The target is the ribonuclease VapC from Myxococcales: MTVASTQLLLDTNILVHIFRGRTAAAVLERKYQFGQRSPRPAISVVSKGEILSLALQFGWGTDKVTRVEDTLARMPTVDISSRVVHDAYARLDHASTTQGITMGKNDLWIAASALVVDATLLTMDDDFGHLVPQGLRLERVQEAALRSEP

The starting binder is a nanobody (VHH): QVQLVESGGGSVQAGGSLRLSCAASGRTDIIIAMAWFRQAPGKERENVAVILTVNGITYYAESVKGRFTISRDNAKNTVYLQMNSLKPEDTAVYYCAAKSVFSRPPDGEEAYDYWGQGTQVTVSS

Folding the sequences together gives this model.
């Protein structure tokens, strides 16, 4: 056992599954033990904007948006305003560009957020793999796993 | 690029307390975590406590939880380890270490780019 138990940082697509699907939320909770972890799973401040935008796209009603906002407000949140997050962003973007990989800018901010708090990025995307040599810890969740029981 | 200087080691009787300090200088703006490690004679070096610079989150080895507290004075770029209820098993050389945003991915001590020279802590029965 190490003293540096890795915090989880949740990508936006994980949050989407938590808020849209009771089955997916239950599978994720069972596998990753979100409610029992210390520290609790974090998000990037960027994901707050993304999930609220998706709420508009999905047409979520006022009550559901309020519950989402309450949940997000209680989650540990990594801000992107510090120099160390900017340095992380620049390094990850440069590494991607020199390999000829175009990444979404929000994905880069989310990865930088995970890196600077020494967290494992939990995501369903396969676009982050090239960043592991740069120090990113990565746990990829397959969509099929969210429909399956262990 | 980052220099770490520990202080505060010494000898103490079991049940006593010590406070270690680690002053960081140089390019401290790239540091994402600071930690204390220790190495007892004949044992592998182990991580004792970690503090993250961005959000202040702390982690502790099970053997020291409730007895040791890591803290940071941002203004002085100094990290402290308050060690209470010391036991003979806590006898070791204690090292301050720092992880930069540019560090490579493996866990453990290999993830830490900068190290102090160490300070001896001796706890007698």
């Amino acid at each position: 056992m190490t003293v540096a138990s890795t915090q989880l940082l949740l990508d936006t697509n994980i949050l989407v599954h938590i808020f849209r699907g009771r089955t997916a939320a239950a599978v994720l909770e069972r596998k990753y033990q979100f409610g029992q972890r210390s520290p609790r799973p974090a998000i990037s401040v960027v994901s707050k904007g993304e999930i609220l935008s998706l709420a508009l796209q999905f047409g979520w009603g006022t009550d559901k948006v309020t519950r989402v906002e309450d949940t997000l407000a209680r989650m540990p949140t990594v801000d992107i305003s510090s120099r160390v997050v900017h340095d992380a962003y620049a390094r990850l973007d440069h590494a991607s560009t020199t390999q000829g990989i175009t990444m979404g800018k929000n994905d880069l901010w989310i990865a930088a957020s995970a890196l600077v708090v020494d967290a494992t990025l939990l995501t369903m995307d396969d676009d982050f793999g090239h960043l592991v040599p740069q120090g990113l810890r990565l746990e990829r969740v397959q969509e099929a796993a969210l429909r399956s029981e262990p | 690029q980052v220099q770490l200087v520990e202080s505060g080691g010494g000898s103490v009787q079991a049940g006593g307390s010590l406070r270690l300090s680690c002053a960081a200088s140089g390019r401290t703006d790239i540091i994402i975590a600071m930690a204390w490690f220790r190495q007892a004679p004949g044992k592998e070096r182990e991580n004792v406590a970690v503090i993250l610079t961005v959000n202040g989150i702390t982690y502790y080895a099970e053997s020291v939880k409730g007895r040791f507290t890591i803290s940071r004075d941002n203004a002085k770029n100094t990290v402290y380890l308050q060690m209470n209820s010391l036991k003979p098993e806590d006898t070791a050389v204690y090292y301050c270490a720092a992880k930069s945003v540019f560090s490579r991915p493996p866990d453990g001590e290999e993830a830490y780019d900068y190290w102090g020279q160490g300070t001896q802590v001796t706890v007698s029965s």

The site spans the target's N-terminal loop, Pro39, a helical surface bearing Val84, Ala88, Val116 and Val117, and a more polar region including Asp118, Gly135 and Arg137. The nanobody's CDR2 loop initially covers the N-terminal loop, Pro39, Val116 and Val117, while CDR3 meets Val84, Ala88 and the polar region. Numbering is sequential along each chain and follows no antibody scheme.

All structures and binding effects here are computed, and none has been measured in a laboratory. Each round mutates the best nanobody so far, called the baseline, and is compared with it.

## Round 1: position 106

What happens on mutating proline 106 to isoleucine in CDR3?

The predicted effect is negative, so the starting design stays. Pro106 has no stable target contact, and the variant cannot be placed reliably. Proline's ring may help by restricting the loop's shape.

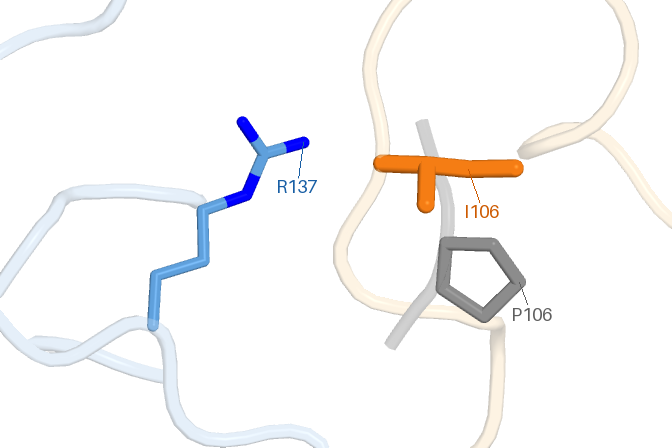
Proline 106 to isoleucine near target Arg137, with the old side chain gray, the new one orange and the target blue. Here and below, any dashes link polar atoms that lie close in one sampled model; the discussion ignores those that don't recur across predictions.

## Round 2: position 104

How does changing arginine 104 to asparagine in CDR3 fare?

This variant is expected to be a much weaker binder and is dropped. Arg104 only grazes target Pro133 and Gly135, and the variant's position is uncertain, so contacts do not explain the large loss.

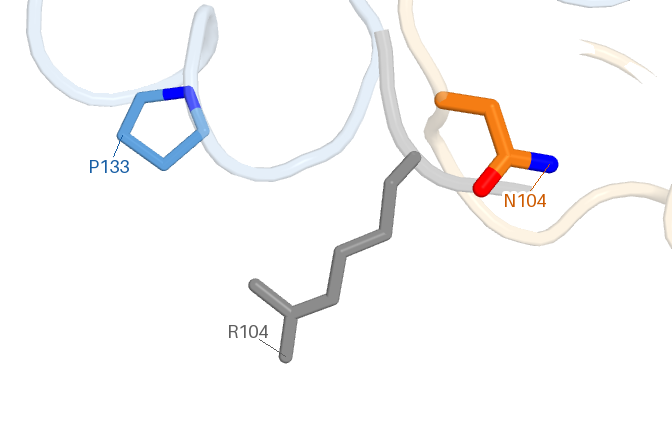
Arginine 104 to asparagine near target Pro133, with the variant overlaid on the earlier pose.

## Round 3: position 57

What does isoleucine 57 to asparagine do in CDR2?

Its predicted effect is positive, and it enters the baseline. Ile57 rests against target Pro39; Asn57 keeps that contact and adds a hydrogen bond to target Gln7. An amide probably suits this polar neighbor better than a hydrocarbon does.

Elsewhere, framework Asn47 gains hydrogen bonds to the backbone of target Met1 and Val3, while binder Tyr59 and Phe102 lose contact with target Ala4 and Arg91, respectively.

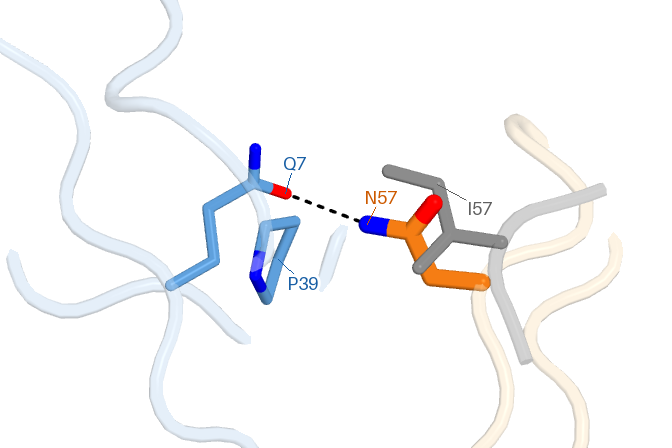
Isoleucine 57 to asparagine, with target Gln7 and Pro39.

## Round 4: positions 55, 101 and 105

What comes of combining asparagine 55 to serine in CDR2 with valine 101 to proline and proline 105 to arginine in CDR3?

The predicted effect is strongly negative, and none is kept. In the baseline, Asn55 hydrogen-bonds to target Gln7, and Pro105 lies along target Pro133 to Gly135. Val101 sits against target Val84, Asp87 and Ala88, with a backbone hydrogen bond to Arg91. The variant has no dependable placement. Relocating a proline may distort CDR3, but no single mutation can be blamed.

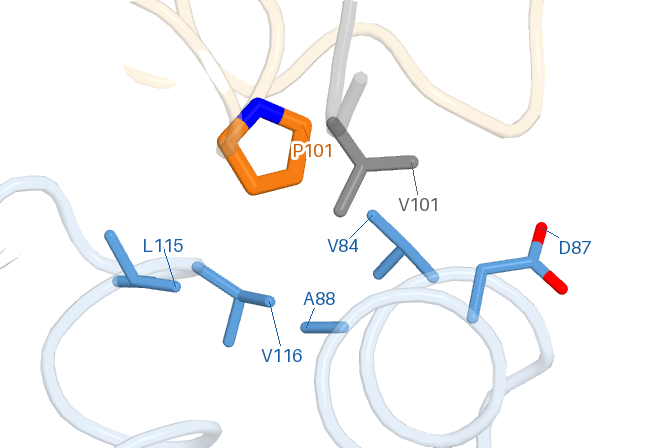
Valine 101 to proline, with target Val84, Asp87, Ala88, Leu115 and Val116.

## Round 5: position 59

And tyrosine 59 to threonine, in CDR2?

A far weaker binder is expected, so tyrosine stays. Tyr59 both presses against target Ser5 and hydrogen-bonds to it. Threonine also has a hydroxyl but may be too short to reach, though the modelled complex is too uncertain to confirm this.

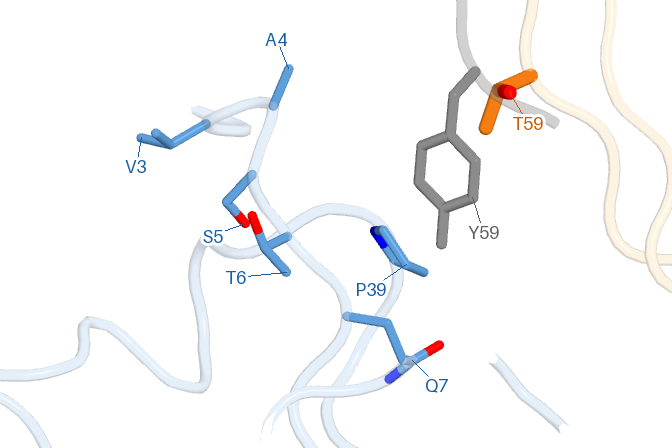
Tyrosine 59 to threonine, with target Val3 through Gln7 and Pro39.

## Round 6: position 99

What follows from lysine 99 to arginine in CDR3?

The result is expected to be a stronger binder and becomes the baseline. Lys99 by now scarcely reaches target Asp118, whereas Arg99 forms a salt bridge with it, probably helped by its longer reach and broad charged tip. Binder Phe102 also regains target Arg91, while binder Pro105 leaves target Pro133 to Gly135.

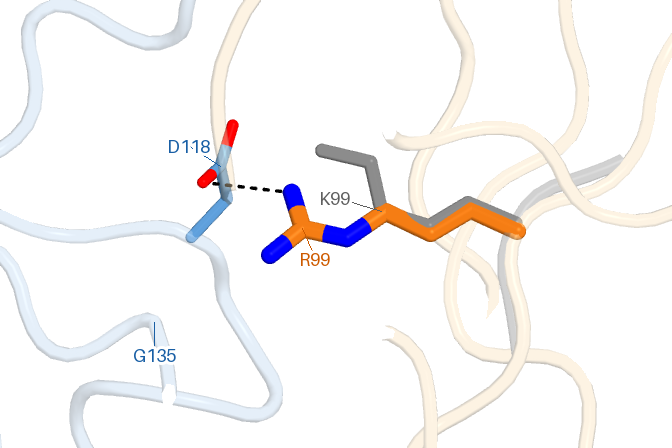
Lysine 99 to arginine, with target Asp118 and Gly135.

## Round 7: positions 59, 102 and 106

How do tyrosine 59 to phenylalanine, phenylalanine 102 to tyrosine and proline 106 to isoleucine fare together?

Their predicted effect is negative, and the baseline holds. Lacking a hydroxyl, Phe59 loses the hydrogen bond to target Ser5; it also trades target Ala4 and Pro39 for Val3. In CDR3, Tyr102 gains a hydrogen bond to target Asp87 but leaves Arg91, and Ile106 loses proline's contact with target Gly135. The losses apparently outweigh the new bond.

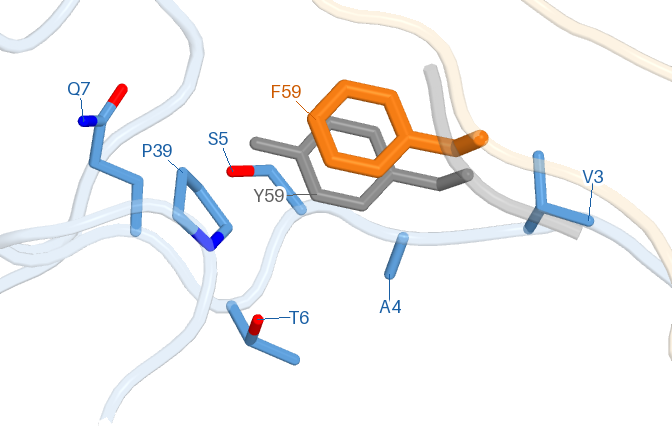
Tyrosine 59 to phenylalanine, with target Val3 through Gln7 and Pro39.

## Round 8: position 103

What is the effect of serine 103 to asparagine in CDR3?

It is predicted to be strongly negative, so serine remains. Both residues merely brush target Arg91 and Gln134, although neighboring binder Phe102 loses its contact with Arg91. The loop may tolerate little extra bulk here.

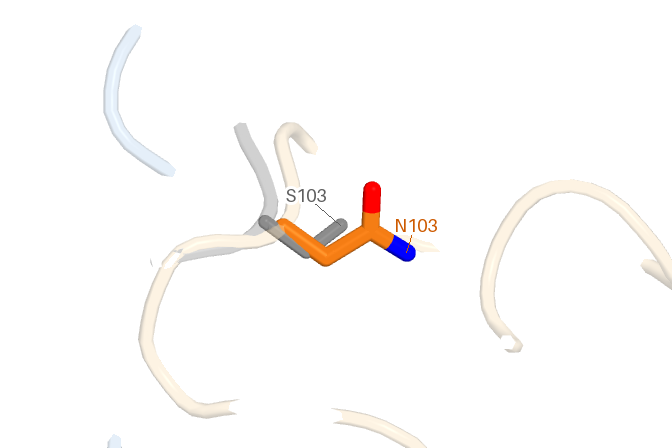
Serine 103 to asparagine, with no target residue close enough to draw.

## Round 9: positions 52, 104 and 106

What about leucine 52 to isoleucine, arginine 104 to lysine and proline 106 to isoleucine?

The predicted effect is roughly neutral, leaving the baseline in place. In CDR2, Ile52 covers target Val117 and Asp118 as leucine does. Lys104 lacks the backbone hydrogen bond that Arg104 now makes with target Gly135, and Ile106 also loses touch with that glycine. Binder Pro105 moves against it, perhaps compensating.

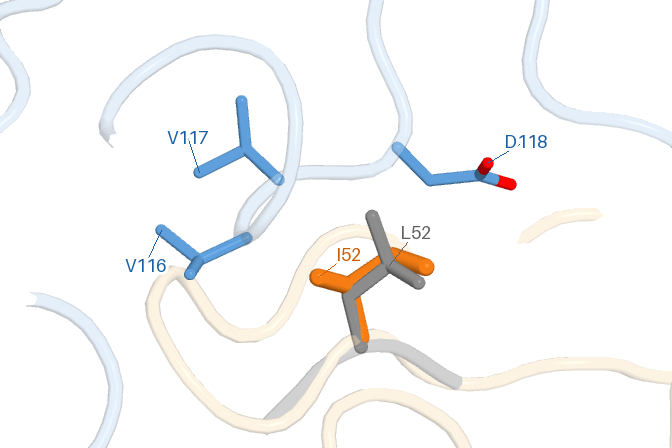
Leucine 52 to isoleucine, with target Val116, Val117 and Asp118.

## Round 10: position 59

What does tyrosine 59 to phenylalanine do alone?

It is expected to give a weaker binder and is set aside. The ring still meets target Ser5 and Pro39, but the Ser5 hydrogen bond and the Ala4 contact disappear, suggesting that the hydroxyl helps in this baseline.

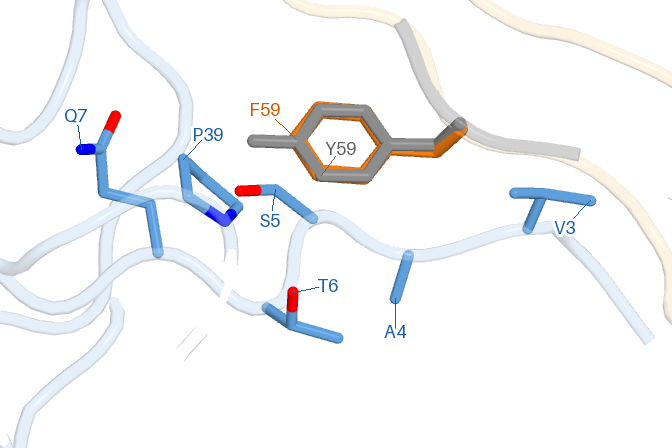
Tyrosine 59 to phenylalanine beside target Val3 through Gln7 and Pro39.

## Round 11: position 103

How does the design respond to serine 103 to valine?

A much weaker binder is predicted, and the mutation is discarded. Serine's light touch on target Arg91 and Gln134 gives way to no lasting contact. Binder Phe102 also loses target Asp87, and binder Asn47 no longer rests against target Val3. Since polar and nonpolar replacements both fare badly, serine's small size may be what matters.

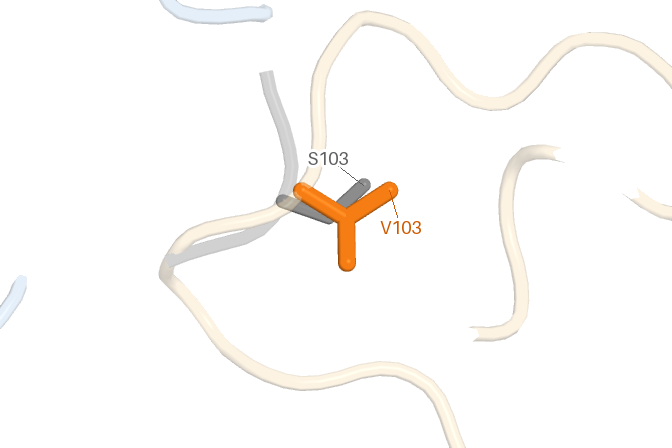
Serine 103 to valine, with no target residue near enough to show.

## Round 12: positions 52, 59 and 104

What results from leucine 52 to isoleucine, tyrosine 59 to phenylalanine and arginine 104 to lysine together?

The predicted effect is positive, and all three are carried forward. Ile52 retains target Val117 and Asp118, while Phe59 keeps target Ser5 and Pro39 but gives up the hydrogen bond and Ala4. Lys104 preserves the backbone bond to target Gly135 and adds contact with Gln134. Binder Pro106 gains a backbone hydrogen bond to target Arg137. A better-seated CDR3 could explain the gain, but no mutation earns individual credit.

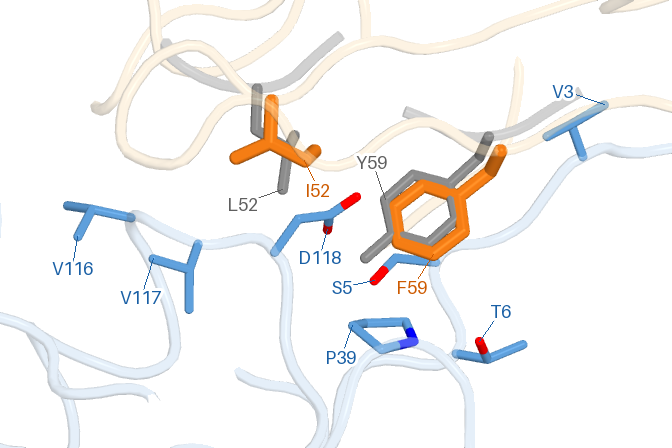
Tyrosine 59 to phenylalanine and leucine 52 to isoleucine, with target residues including Ser5, Pro39, Val117 and Asp118.

## Round 13: position 59

What happens with the reversal, phenylalanine 59 to tyrosine?

Predicted binding is about unchanged, so Phe59 stays. Tyrosine keeps the ring contacts and restores the hydrogen bond to target Ser5. Binder Asn55 regains target Gln7 and Val117, but binder Pro106 loses its bond to target Arg137. These shifts may cancel, making the hydroxyl's value depend on the surrounding sequence.

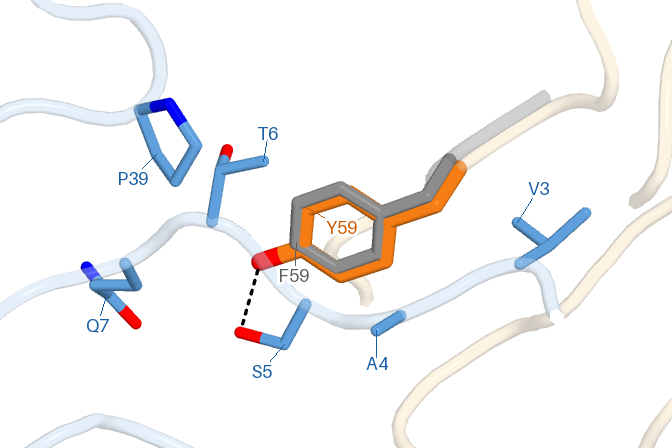
Phenylalanine 59 to tyrosine, with target Val3 through Gln7 and Pro39.

## Round 14: positions 99, 101 and 102

How does CDR3 respond to arginine 99 to tyrosine, valine 101 to glutamate and phenylalanine 102 to glutamine?

The combination has a large negative predicted effect and is not adopted. No reliable binding arrangement emerges. Tyrosine cannot reproduce the salt bridge to target Asp118, glutamate would bring charge to nonpolar target Val84 and Ala88, and glutamine removes the ring lying against target Asp87. Any of these could contribute.

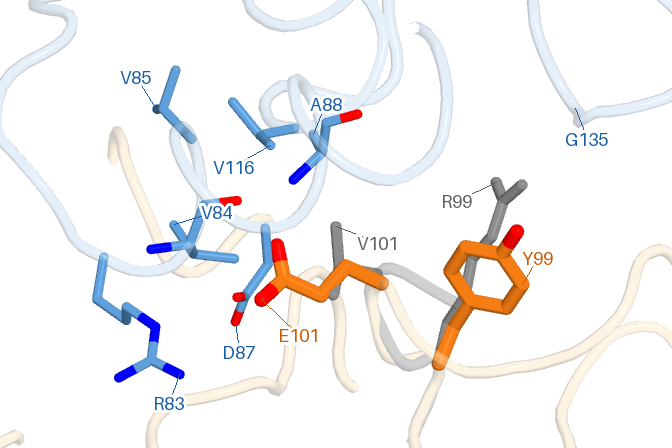
Valine 101 to glutamate and arginine 99 to tyrosine, overlaid on the earlier pose, with target residues including Val84, Asp87, Ala88 and Gly135.

## Round 15: positions 54, 59 and 102

What do valine 54 to threonine, phenylalanine 59 to methionine and phenylalanine 102 to histidine do jointly?

They are expected to make a weaker binder, and the baseline stands. In CDR2, Thr54 exchanges valine's packing against target Val116 and Val117 for a hydrogen bond to the Val116 backbone. Met59 leaves target Pro39 and lies along Val3 to Ser5, while His102 keeps target Asp87. Reduced hydrophobic contact is one plausible cause.

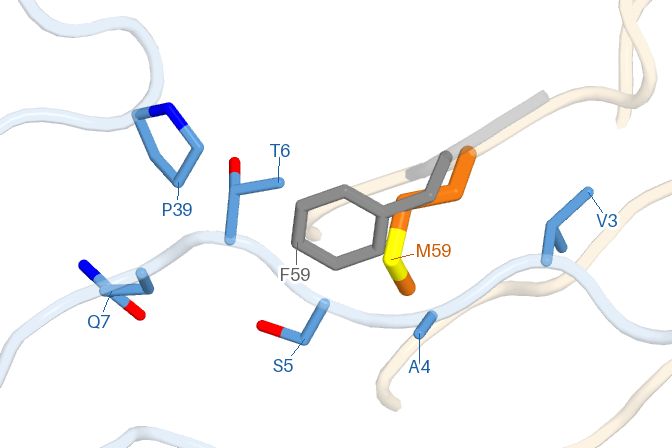
Phenylalanine 59 to methionine, with target Val3 through Gln7 and Pro39.

## Round 16: position 106

What does proline 106 to isoleucine do in this baseline?

The predicted effect is strongly negative, so proline is retained. Pro106 contacts target Gly135 and makes a backbone hydrogen bond to Arg137, whereas Ile106 only skims Arg137. Despite some new contacts, binder Ile52, Val101 and Phe102 lose target Asp118, Val84 and Asp87, respectively, suggesting a shift across the interface.

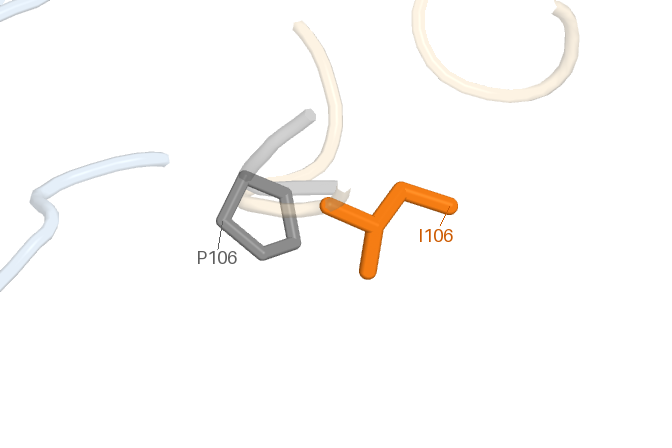
Proline 106 to isoleucine, with the old binder overlaid on the new pose and no target residue close enough to draw.

## What does this target want from a binder?

The best design overall comes from round 12: QVQLVESGGGSVQAGGSLRLSCAASGRTDIIIAMAWFRQAPGKERENVAVIITVNGNTFYAESVKGRFTISRDNAKNTVYLQMNSLKPEDTAVYYCAARSVFSKPPDGEEAYDYWGQGTQVTVSS

It carries Ile52, Asn57, Phe59, Arg99 and Lys104 and is expected to be a much stronger binder than the start, with moderate confidence in its modelled interface.

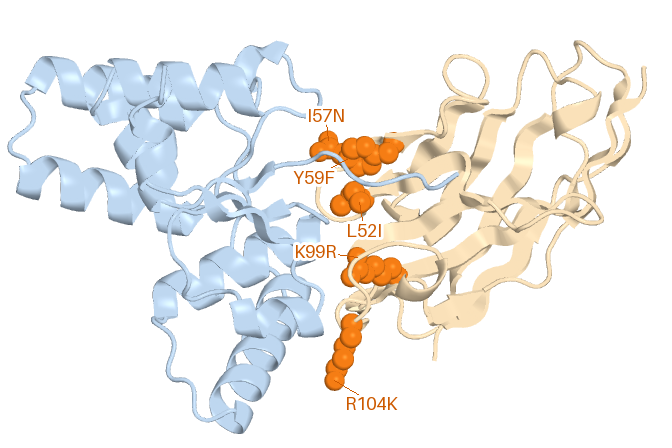
The whole final complex, with the target pale blue, the binder pale orange and side chains that differ from the start as orange spheres.

In CDR2, the predictions favor aliphatic side chains at 52 and 54 against target Val116 to Asp118, an amide at 57 for target Gln7, and an aromatic ring at 59 over target Ser5 and Pro39. In CDR3, they favor Arg99 opposite target Asp118, nonpolar Val101 and Phe102 against the helix bearing target Val84 and Asp87, a small Ser103, a long basic residue at 104, and Pro106 beside target Gly135 and Arg137. The preferences at 52, 54, 101 and 102 are less certain because those positions change only in combinations.

The predictions argue against shortening binder residue 59 or 104, enlarging Ser103, or replacing Pro106 with isoleucine. Even residues that hardly touch the target can matter, probably by holding the loop in shape.